The binder covers a patch of the plasmid maintenance system killer protein from Gemmatimonadaceae, where a helical face of charged, polar and hydrophobic side chains lies beside a loop bearing proline, valine, leucine, arginine and tryptophan. It is a 65-residue minibinder that meets this surface with its first and third helices.

Target sequence: MELHSFRHKALERFYRRGSDRGLPAHSADKLRNQLAFLESMSDPRELKTPVLRWKAHQLSGERAGTWALSVTANWRLTFTVDDRGRDIRVHQGHE

Starting binder: MSEFEEFRAENVEWFKEELKKIGNPKLAKKLIKELKETLKNVPDDEDKIEYVVVQFKKILKKLEQ

Predicted starting complex, target first:
Amino acid sequence: MELHSFRHKALERFYRRGSDRGLPAHSADKLRNQLAFLESMSDPRELKTPVLRWKAHQLSGERAGTWALSVTANWRLTFTVDDRGRDIRVHQGHE
Amino acid sequence: MSEFEEFRAENVEWFKEELKKIGNPKLAKKLIKELKETLKNVPDDEDKIEYVVVQFKKILKKLEQ
């Protein structure tokens, strides 16, 4: 799937240029793996395999349909897939 | 057995199951051997082990095309 749009500027900079400026400490390796998997996957349900310990799930309520992955204890990577299943809009989340 | 050795083993078993779907036993045996050797040389670090698994997932993706 193509990572088409980013609402998080530091994450986009990391994806496109490799800079980890503005990202949580010790998150770069995890995010690199997660972003690479998102590019290579055909269906977001692939993220739910037990060997990926990213706690992938869909959010409920007002953000229904958004996917979330754990990056650090306090930071999540969130994204949506467009209706055509080809583009991923990347968000950020924290708790 | 350490939790990292369990994690390596889990990923090897997952990769074996995915490779059965390709239907090429010779290639599957070769790729499984390569994954095991690569994982053996990776430090006990979840992200570094995951990096290897993600690279092998990309190989699976190309084979499915």
């Amino acid at each position: 799937m193509e990572l088409h749009s980013f609402r998080h500027k530091a994450l986009e900079r990391f994806y496109r240029r490799g800079s980890d400026r503005g990202l949580p400490a010790h998150s770069a390796d995890k995010l690199r793996n997660q972003l690479a998997f998102l590019e290579s996957m055909s269906d977001p349900r692939e993220l739910k395999t037990p060997v990926l310990r990213w706690k992938a799930h869909q959010l409920s309520g007002e953000r229904a349909g958004t996917w979330a992955l754990s990056v650090t204890a306090n930071w999540r990577l969130t994204f949506t897939v467009d209706d055509r299943g080809r583009d991923i809009r990347v968000h950020q989340g924290h708790e | 057995m350490s939790e990292f050795e369990e994690f390596r083993a889990e990923n090897v078993e997952w990769f074996k199951e995915e490779l059965k779907k390709i239907g090429n036993p010779k290639l599957a045996k070769k790729l499984i051997k390569e994954l095991k050797e690569t994982l053996k040389n990776v430090p006990d670090d979840e992200d570094k082990i995951e990096y290897v698994v993600v690279q092998f997932k990309k190989i699976l993706k190309k084979l499915e095309q």

All structures here are predictions, and every statement about binding is computed from them rather than measured. Each mutant carries one replacement in the parent, the best binder up to that point.

## Phe7→Gln

Phe7, in the binder's first helix, rests against target Arg53. Replacing it with glutamine is expected to enhance affinity, and this mutant becomes the parent. Gln7 still lies against Arg53, and binder Glu50 gains a hydrogen bond to target Asn33. A polar amide may suit the arginine's surroundings better than an aromatic ring does.

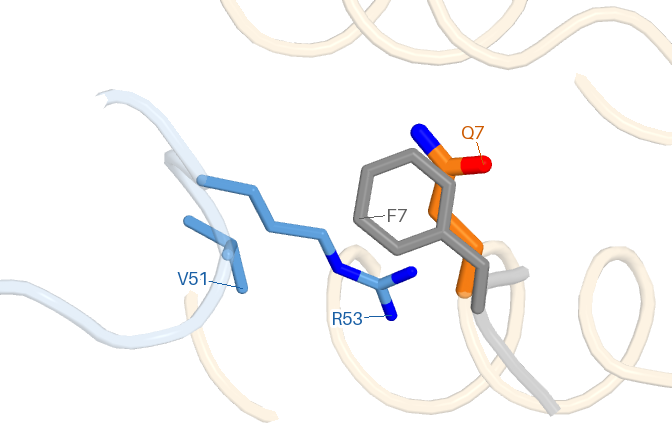
Phe7→Gln, with the old side chain in gray, the new one in orange, and target Val51 and Arg53 in blue. Dashes in these pictures mark polar contacts in a single prediction; a bond that most other predictions lack is treated as absent in the text.

## Lys57→Glu

Lys57, in the binder's third helix, lies across target Phe37, Ser40 and Met41 and forms a salt bridge with target Glu46. The glutamate mutant is expected to be a far weaker binder and is dropped. It cannot be placed reliably on the target. Reversing the charge probably turns an attraction into a repulsion, and may also cost the packing supplied by lysine's long stem.

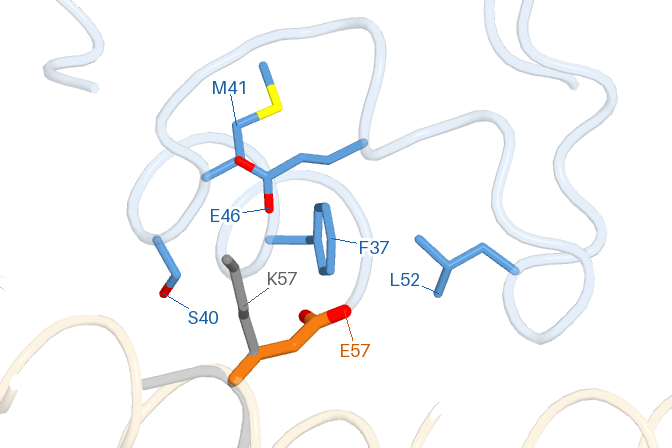
Lys57→Glu overlaid on the parent's pose, near target Phe37, Ser40, Met41 and Glu46.

## Glu50→Asp

Binder Glu50, in helix 3, pairs with target Lys30 and both touches and hydrogen-bonds to target Asn33 and Trp54. Shortening it to aspartate is predicted to be harmless but no help, so the parent stays. Asp50 keeps only the hydrogen bond to Trp54, suggesting that the other contacts are dispensable.

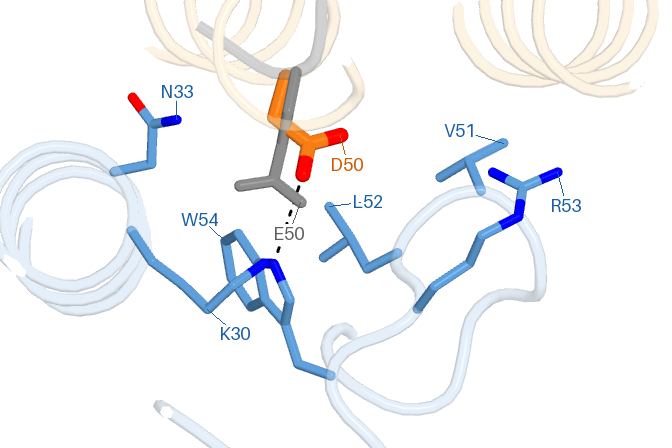
Glu50→Asp among target Lys30, Asn33 and Trp54.

## Glu50→Ala

Alanine removes the binder carboxylate that reaches target Lys30, Asn33 and Trp54. This is predicted to impair binding severely, and Glu50 is retained. Ala50 only grazes target Leu52. Comparison with aspartate points to the acidic group and its hydrogen bond to Trp54 as the likely important loss.

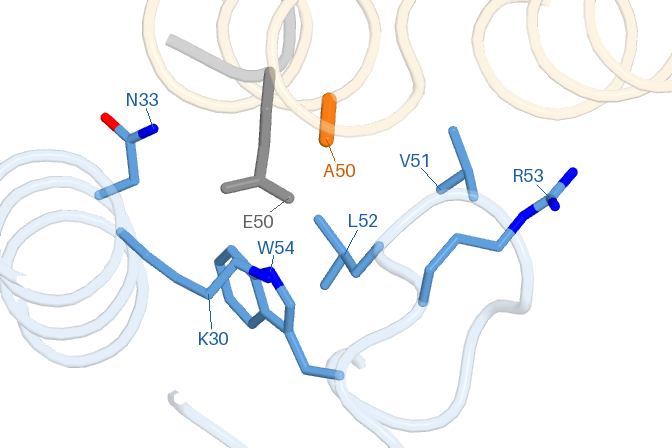
Glu50→Ala with target Lys30, Asn33, Leu52 and Trp54.

## Asp47→Met

Binder Asp47, in helix 3, sits against target Lys30 and the like-charged Asp29, with a salt bridge to the lysine and a backbone hydrogen bond to target Asn33. Methionine here is expected to reduce affinity greatly and is not kept.

Met47 finds no lasting contact, and binder Glu46 and Glu50 also lose their salt bridges to Lys30. Binder Gln7 trades packing for a hydrogen bond with target Arg53, while binder Val53 meets target Phe37 and Leu52. The aspartate may hold the binder's acidic cluster in register with Lys30.

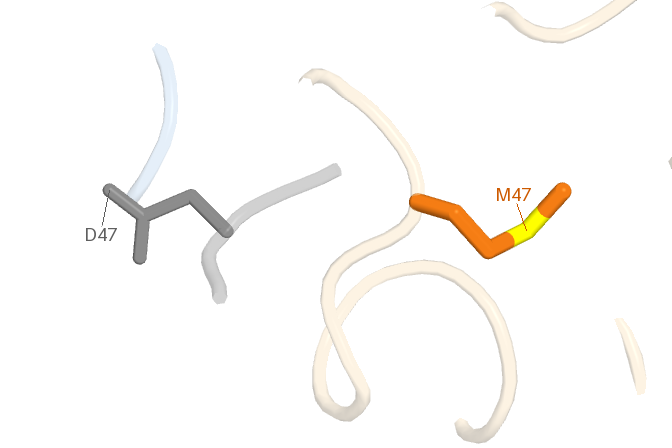
Asp47→Met, with the parent superimposed on the mutant's pose.

## Asn11→Leu

Binder Asn11, in helix 1, only brushes target Val51. Leucine in its place is predicted to improve binding, and it joins Gln7 in the new parent. Leu11 packs against Val51, probably giving that hydrophobic side chain a better partner than an amide.

Other contacts shift too. Binder Glu10 settles onto target Pro50 and Val51, binder Glu46 reaches target Arg53, and binder Glu50 lets go of target Asn33.

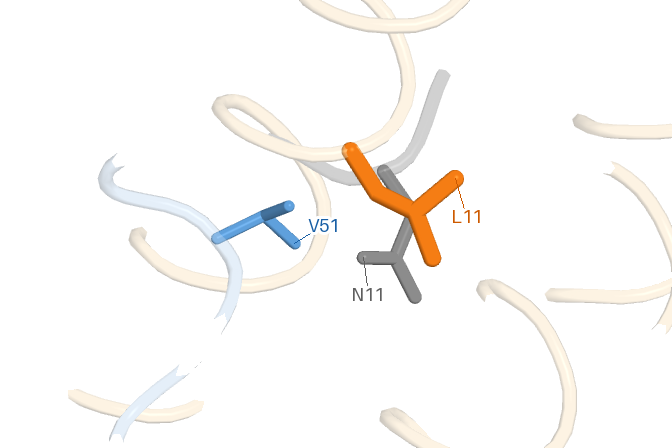
Asn11→Leu beside target Val51.

## Glu34→Lys

Glu34 lies in the binder's second helix and has no consistent contact with the target. A switch to lysine is predicted to leave binding about the same, and the parent is unchanged. Lys34 also stays clear of the target, which probably explains why the charge matters so little.

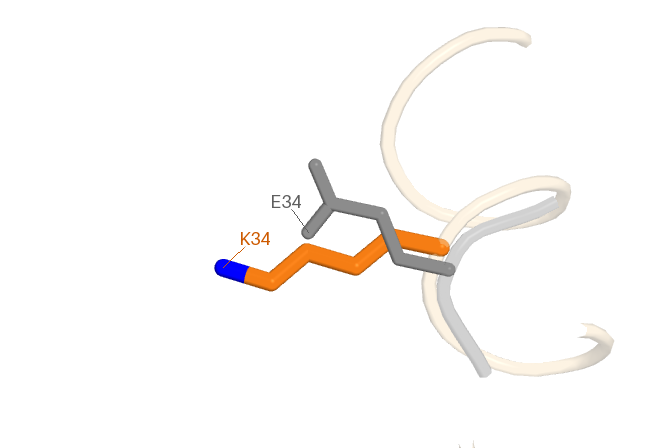
Glu34→Lys, with no target residue close enough to show.

## Leu27→Ile

Binder Leu27, also in helix 2, likewise has no regular partner on the target. Its isomer isoleucine is predicted to be very harmful, so leucine stays. Ile27 remains off the interface, but binder Glu46 loses its contacts with target Lys30 and Arg53, and binder Glu50 now leans on Lys30.

Direct contacts do not explain the result. The β-branched side chain might disturb the binder's own fold and so alter how it docks.

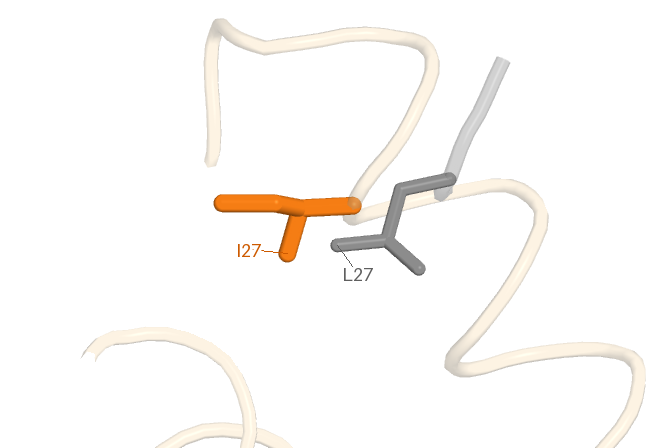
Leu27→Ile, with the parent superimposed on the mutant's pose.

## Glu10→Gln

Binder Glu10, in helix 1, covers target Pro50 and Val51 and forms a salt bridge with target Arg53. The glutamine mutant is expected to bind about as well as the parent and is not adopted. Gln10 keeps the packing and hydrogen-bonds to Arg53, so the negative charge appears unnecessary.

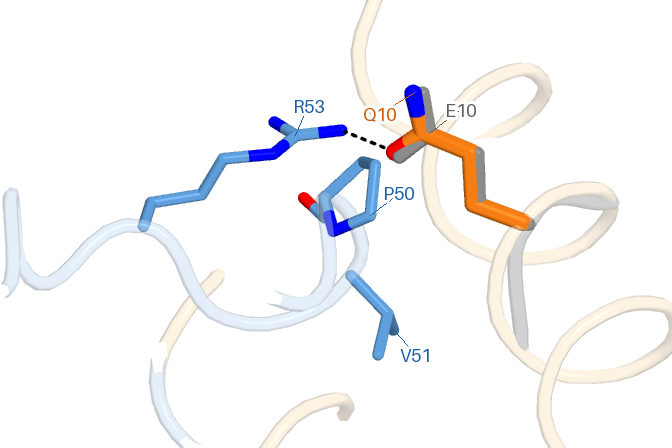
Glu10→Gln next to target Pro50, Val51 and Arg53.

## Glu3→Arg

Near the start of helix 1, binder Glu3 makes glancing contact with target Arg53. Arginine is predicted to be neutral for binding, leaving the parent in place. Arg3 has the same faint contact, presumably too peripheral for either charge to count.

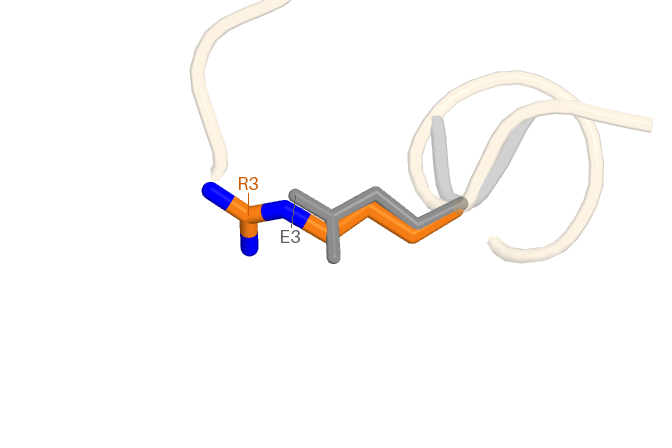
Glu3→Arg, shown without any target residues.

## Glu10→Leu

Leucine puts a hydrocarbon where binder Glu10 touches target Pro50 and Val51 and pairs with target Arg53. Affinity is expected to change little, and the replacement is not carried forward. Leu10 still covers Pro50 and Val51, but the salt bridge goes, as does the packing of binder Gln7 against Arg53. Position 10 seems to need no polar link to the arginine.

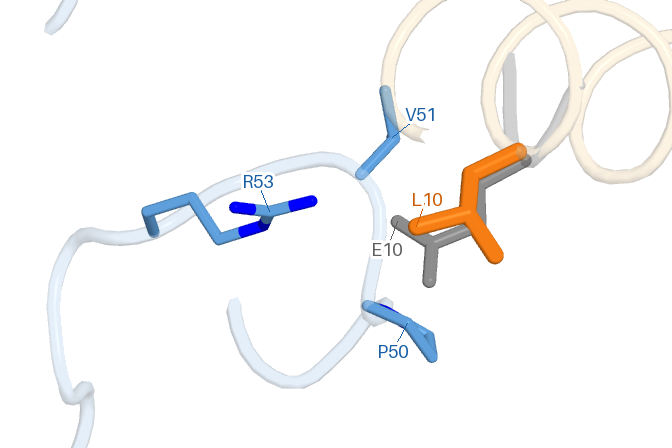
Glu10→Leu facing target Pro50, Val51 and Arg53.

## Trp14→Leu

Binder Trp14, in helix 1, lies over target Thr49 and Val51. With leucine here, the mutant is expected to be a much weaker binder and is set aside. Leu14 scarcely reaches either residue. Binder Glu10 also loses touch with target Pro50, and binder Val53 with target Phe37. The broad indole ring probably provides a reach across this loop that a smaller hydrophobic group cannot match.

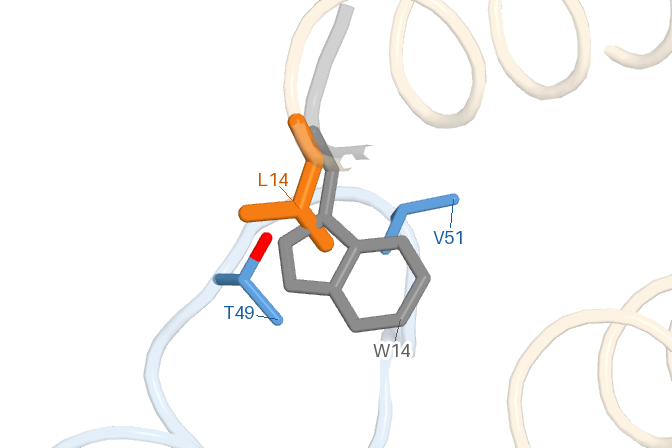
Trp14→Leu alongside target Thr49 and Val51.

## Val53→Ala

Binder Val53, in helix 3, nestles among target Phe37, Val51 and Leu52. Trimming it to alanine is predicted to be harmless, though without benefit, and valine remains. Ala53 has no persistent target contact, while neighboring binder Val54 now meets Phe37. That adjustment may make up for the lost packing.

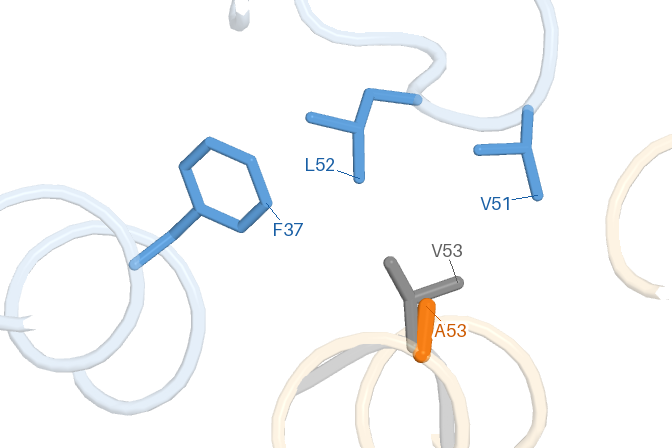
Val53→Ala near target Phe37, Val51 and Leu52.

## Glu10→Asp

Aspartate shortens binder Glu10, which spans target Pro50, Val51 and Arg53, while preserving its charge. The mutant is expected to match the parent in affinity and does not displace it. Asp10 retains the Arg53 salt bridge and the Val51 contact but misses Pro50, which apparently contributes little here.

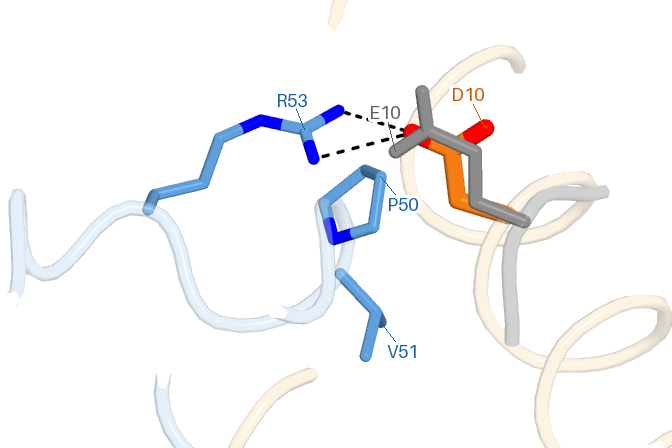
Glu10→Asp with target Pro50, Val51 and Arg53.

## Lys61→Thr

Toward the end of helix 3, binder Lys61 touches target Ser40 and hydrogen-bonds to the backbone of target Glu39. Threonine is predicted neither to improve nor to impair binding, so the parent stands. Thr61 bonds to the backbone of Ser40 instead, and binder Val53 slips off target Phe37. One hydrogen bond plausibly substitutes for the other.

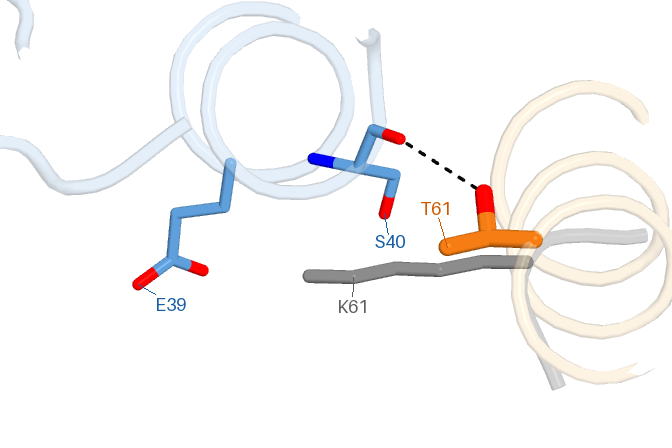
Lys61→Thr beside target Glu39 and Ser40.

## Phe56→Val

Binder Phe56 belongs to helix 3 but makes no sustained contact with the target. Valine is expected to have little effect on affinity and is not taken up. Val56 does not engage the target either. Binder Trp14 loses contact with target Thr49, and binder Val53 with target Phe37, suggesting that neither contact is essential.

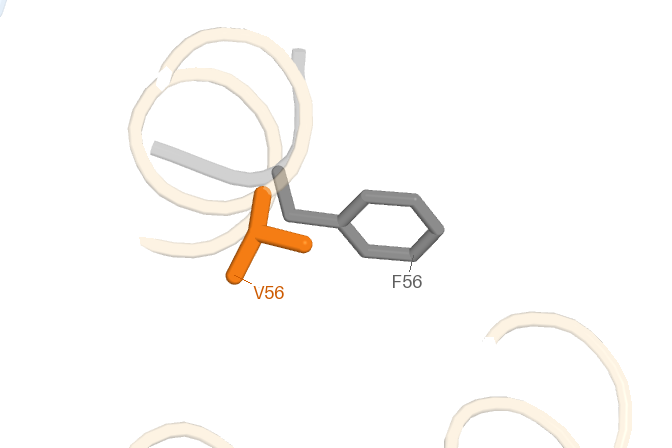
Phe56→Val, with no target residue near enough to appear.

## Glu10→Ala

Alanine strips away most of binder Glu10, the side chain lying against target Pro50 and Val51 and paired with Arg53. The replacement is predicted to be harmless, with no gain to carry forward. Ala10 touches only Val51. Target Arg53 gains a backbone hydrogen bond with binder Glu3 and loses its contact with binder Glu46. Taken together, the mutants at position 10 suggest that its side chain adds little.

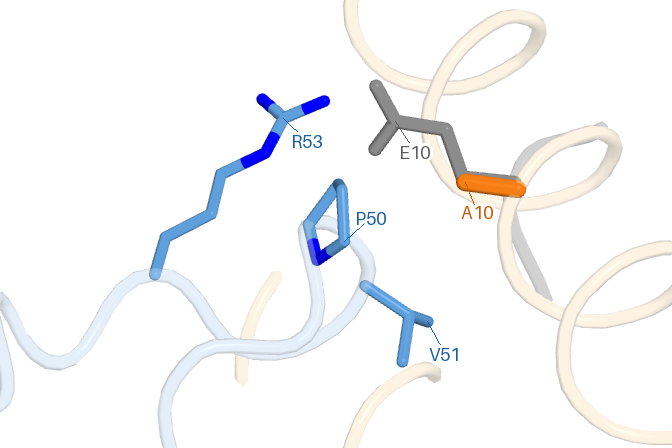
Glu10→Ala opposite target Pro50, Val51 and Arg53.

## Glu50→Arg

In the current parent, binder Glu50 pairs with target Lys30, rests on target Trp54, and hydrogen-bonds to both Trp54 and the backbone of target Arg53. Arginine is expected to reduce affinity sharply and is rejected.

Arg50 bonds to the backbone of target Val51 and Leu52 and lies against Leu52 and Trp54, but brings its positive charge close to Arg53. Binder Lys48 gains a salt bridge to target Asp29, while binder Glu10 lifts off target Pro50 and Val51. The new contacts apparently cannot replace an acid at this basic site.

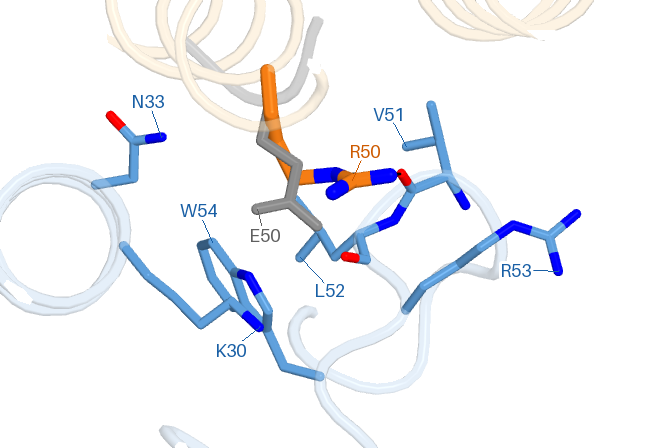
Glu50→Arg among target Lys30, Val51, Leu52, Arg53 and Trp54.

## Val54→Ser

Binder Val54, in helix 3, sits against target Asn33. Serine is predicted to be highly harmful to binding, and the parent is retained. No dependable docking arrangement emerges, so the new contacts are unknown. A small hydroxyl side chain may fill this space poorly or weaken the binder's helix.

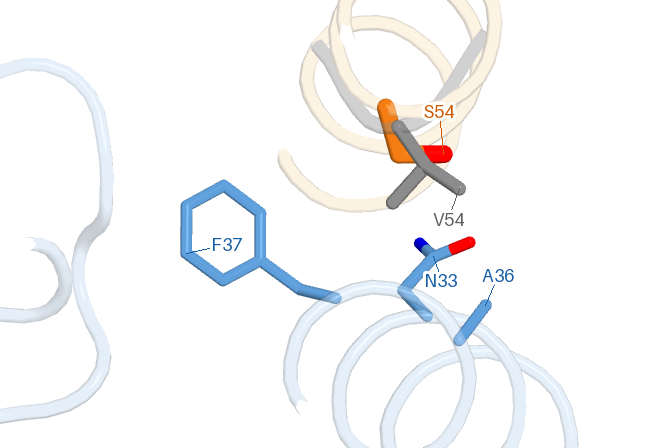
Val54→Ser overlaid on the parent's pose, near target Asn33, Ala36 and Phe37.

## The resulting binder

The best design carries Phe7→Gln and Asn11→Leu and is expected to be a far stronger binder than the starting sequence.

Final binder: MSEFEEQRAELVEWFKEELKKIGNPKLAKKLIKELKETLKNVPDDEDKIEYVVVQFKKILKKLEQ

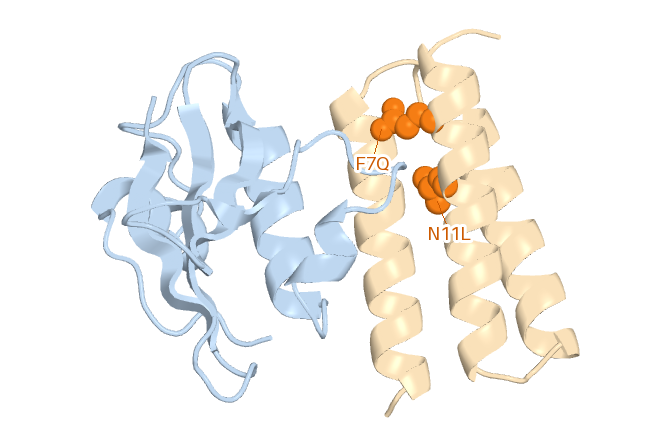
The final complex, with the target in pale blue, the binder in pale orange, and binder Gln7 and Leu11 as orange spheres.

## What this target wants

On the binder's third helix, the predictions favor Asp47 beside target Lys30, and either glutamate or aspartate at position 50, within hydrogen-bonding reach of target Trp54. Farther along, they favor nonpolar Val54 against the target helix and positive Lys57 opposite target Glu46.

On the binder's first helix, they favor hydrophobic cover for target Val51, supplied by leucine at position 11 and the large tryptophan ring at 14. Glutamine is preferred to phenylalanine at position 7, next to target Arg53. Binder positions 3, 10, 34, 53, 56 and 61 tolerate the replacements tried, even though some of them touch the target.

The predictions argue against removing the binder's acids at 47 or 50, reversing the charge at 50 or 57, shrinking Trp14, or putting serine at 54. They also favor keeping binder Leu27, which may support the interface from behind.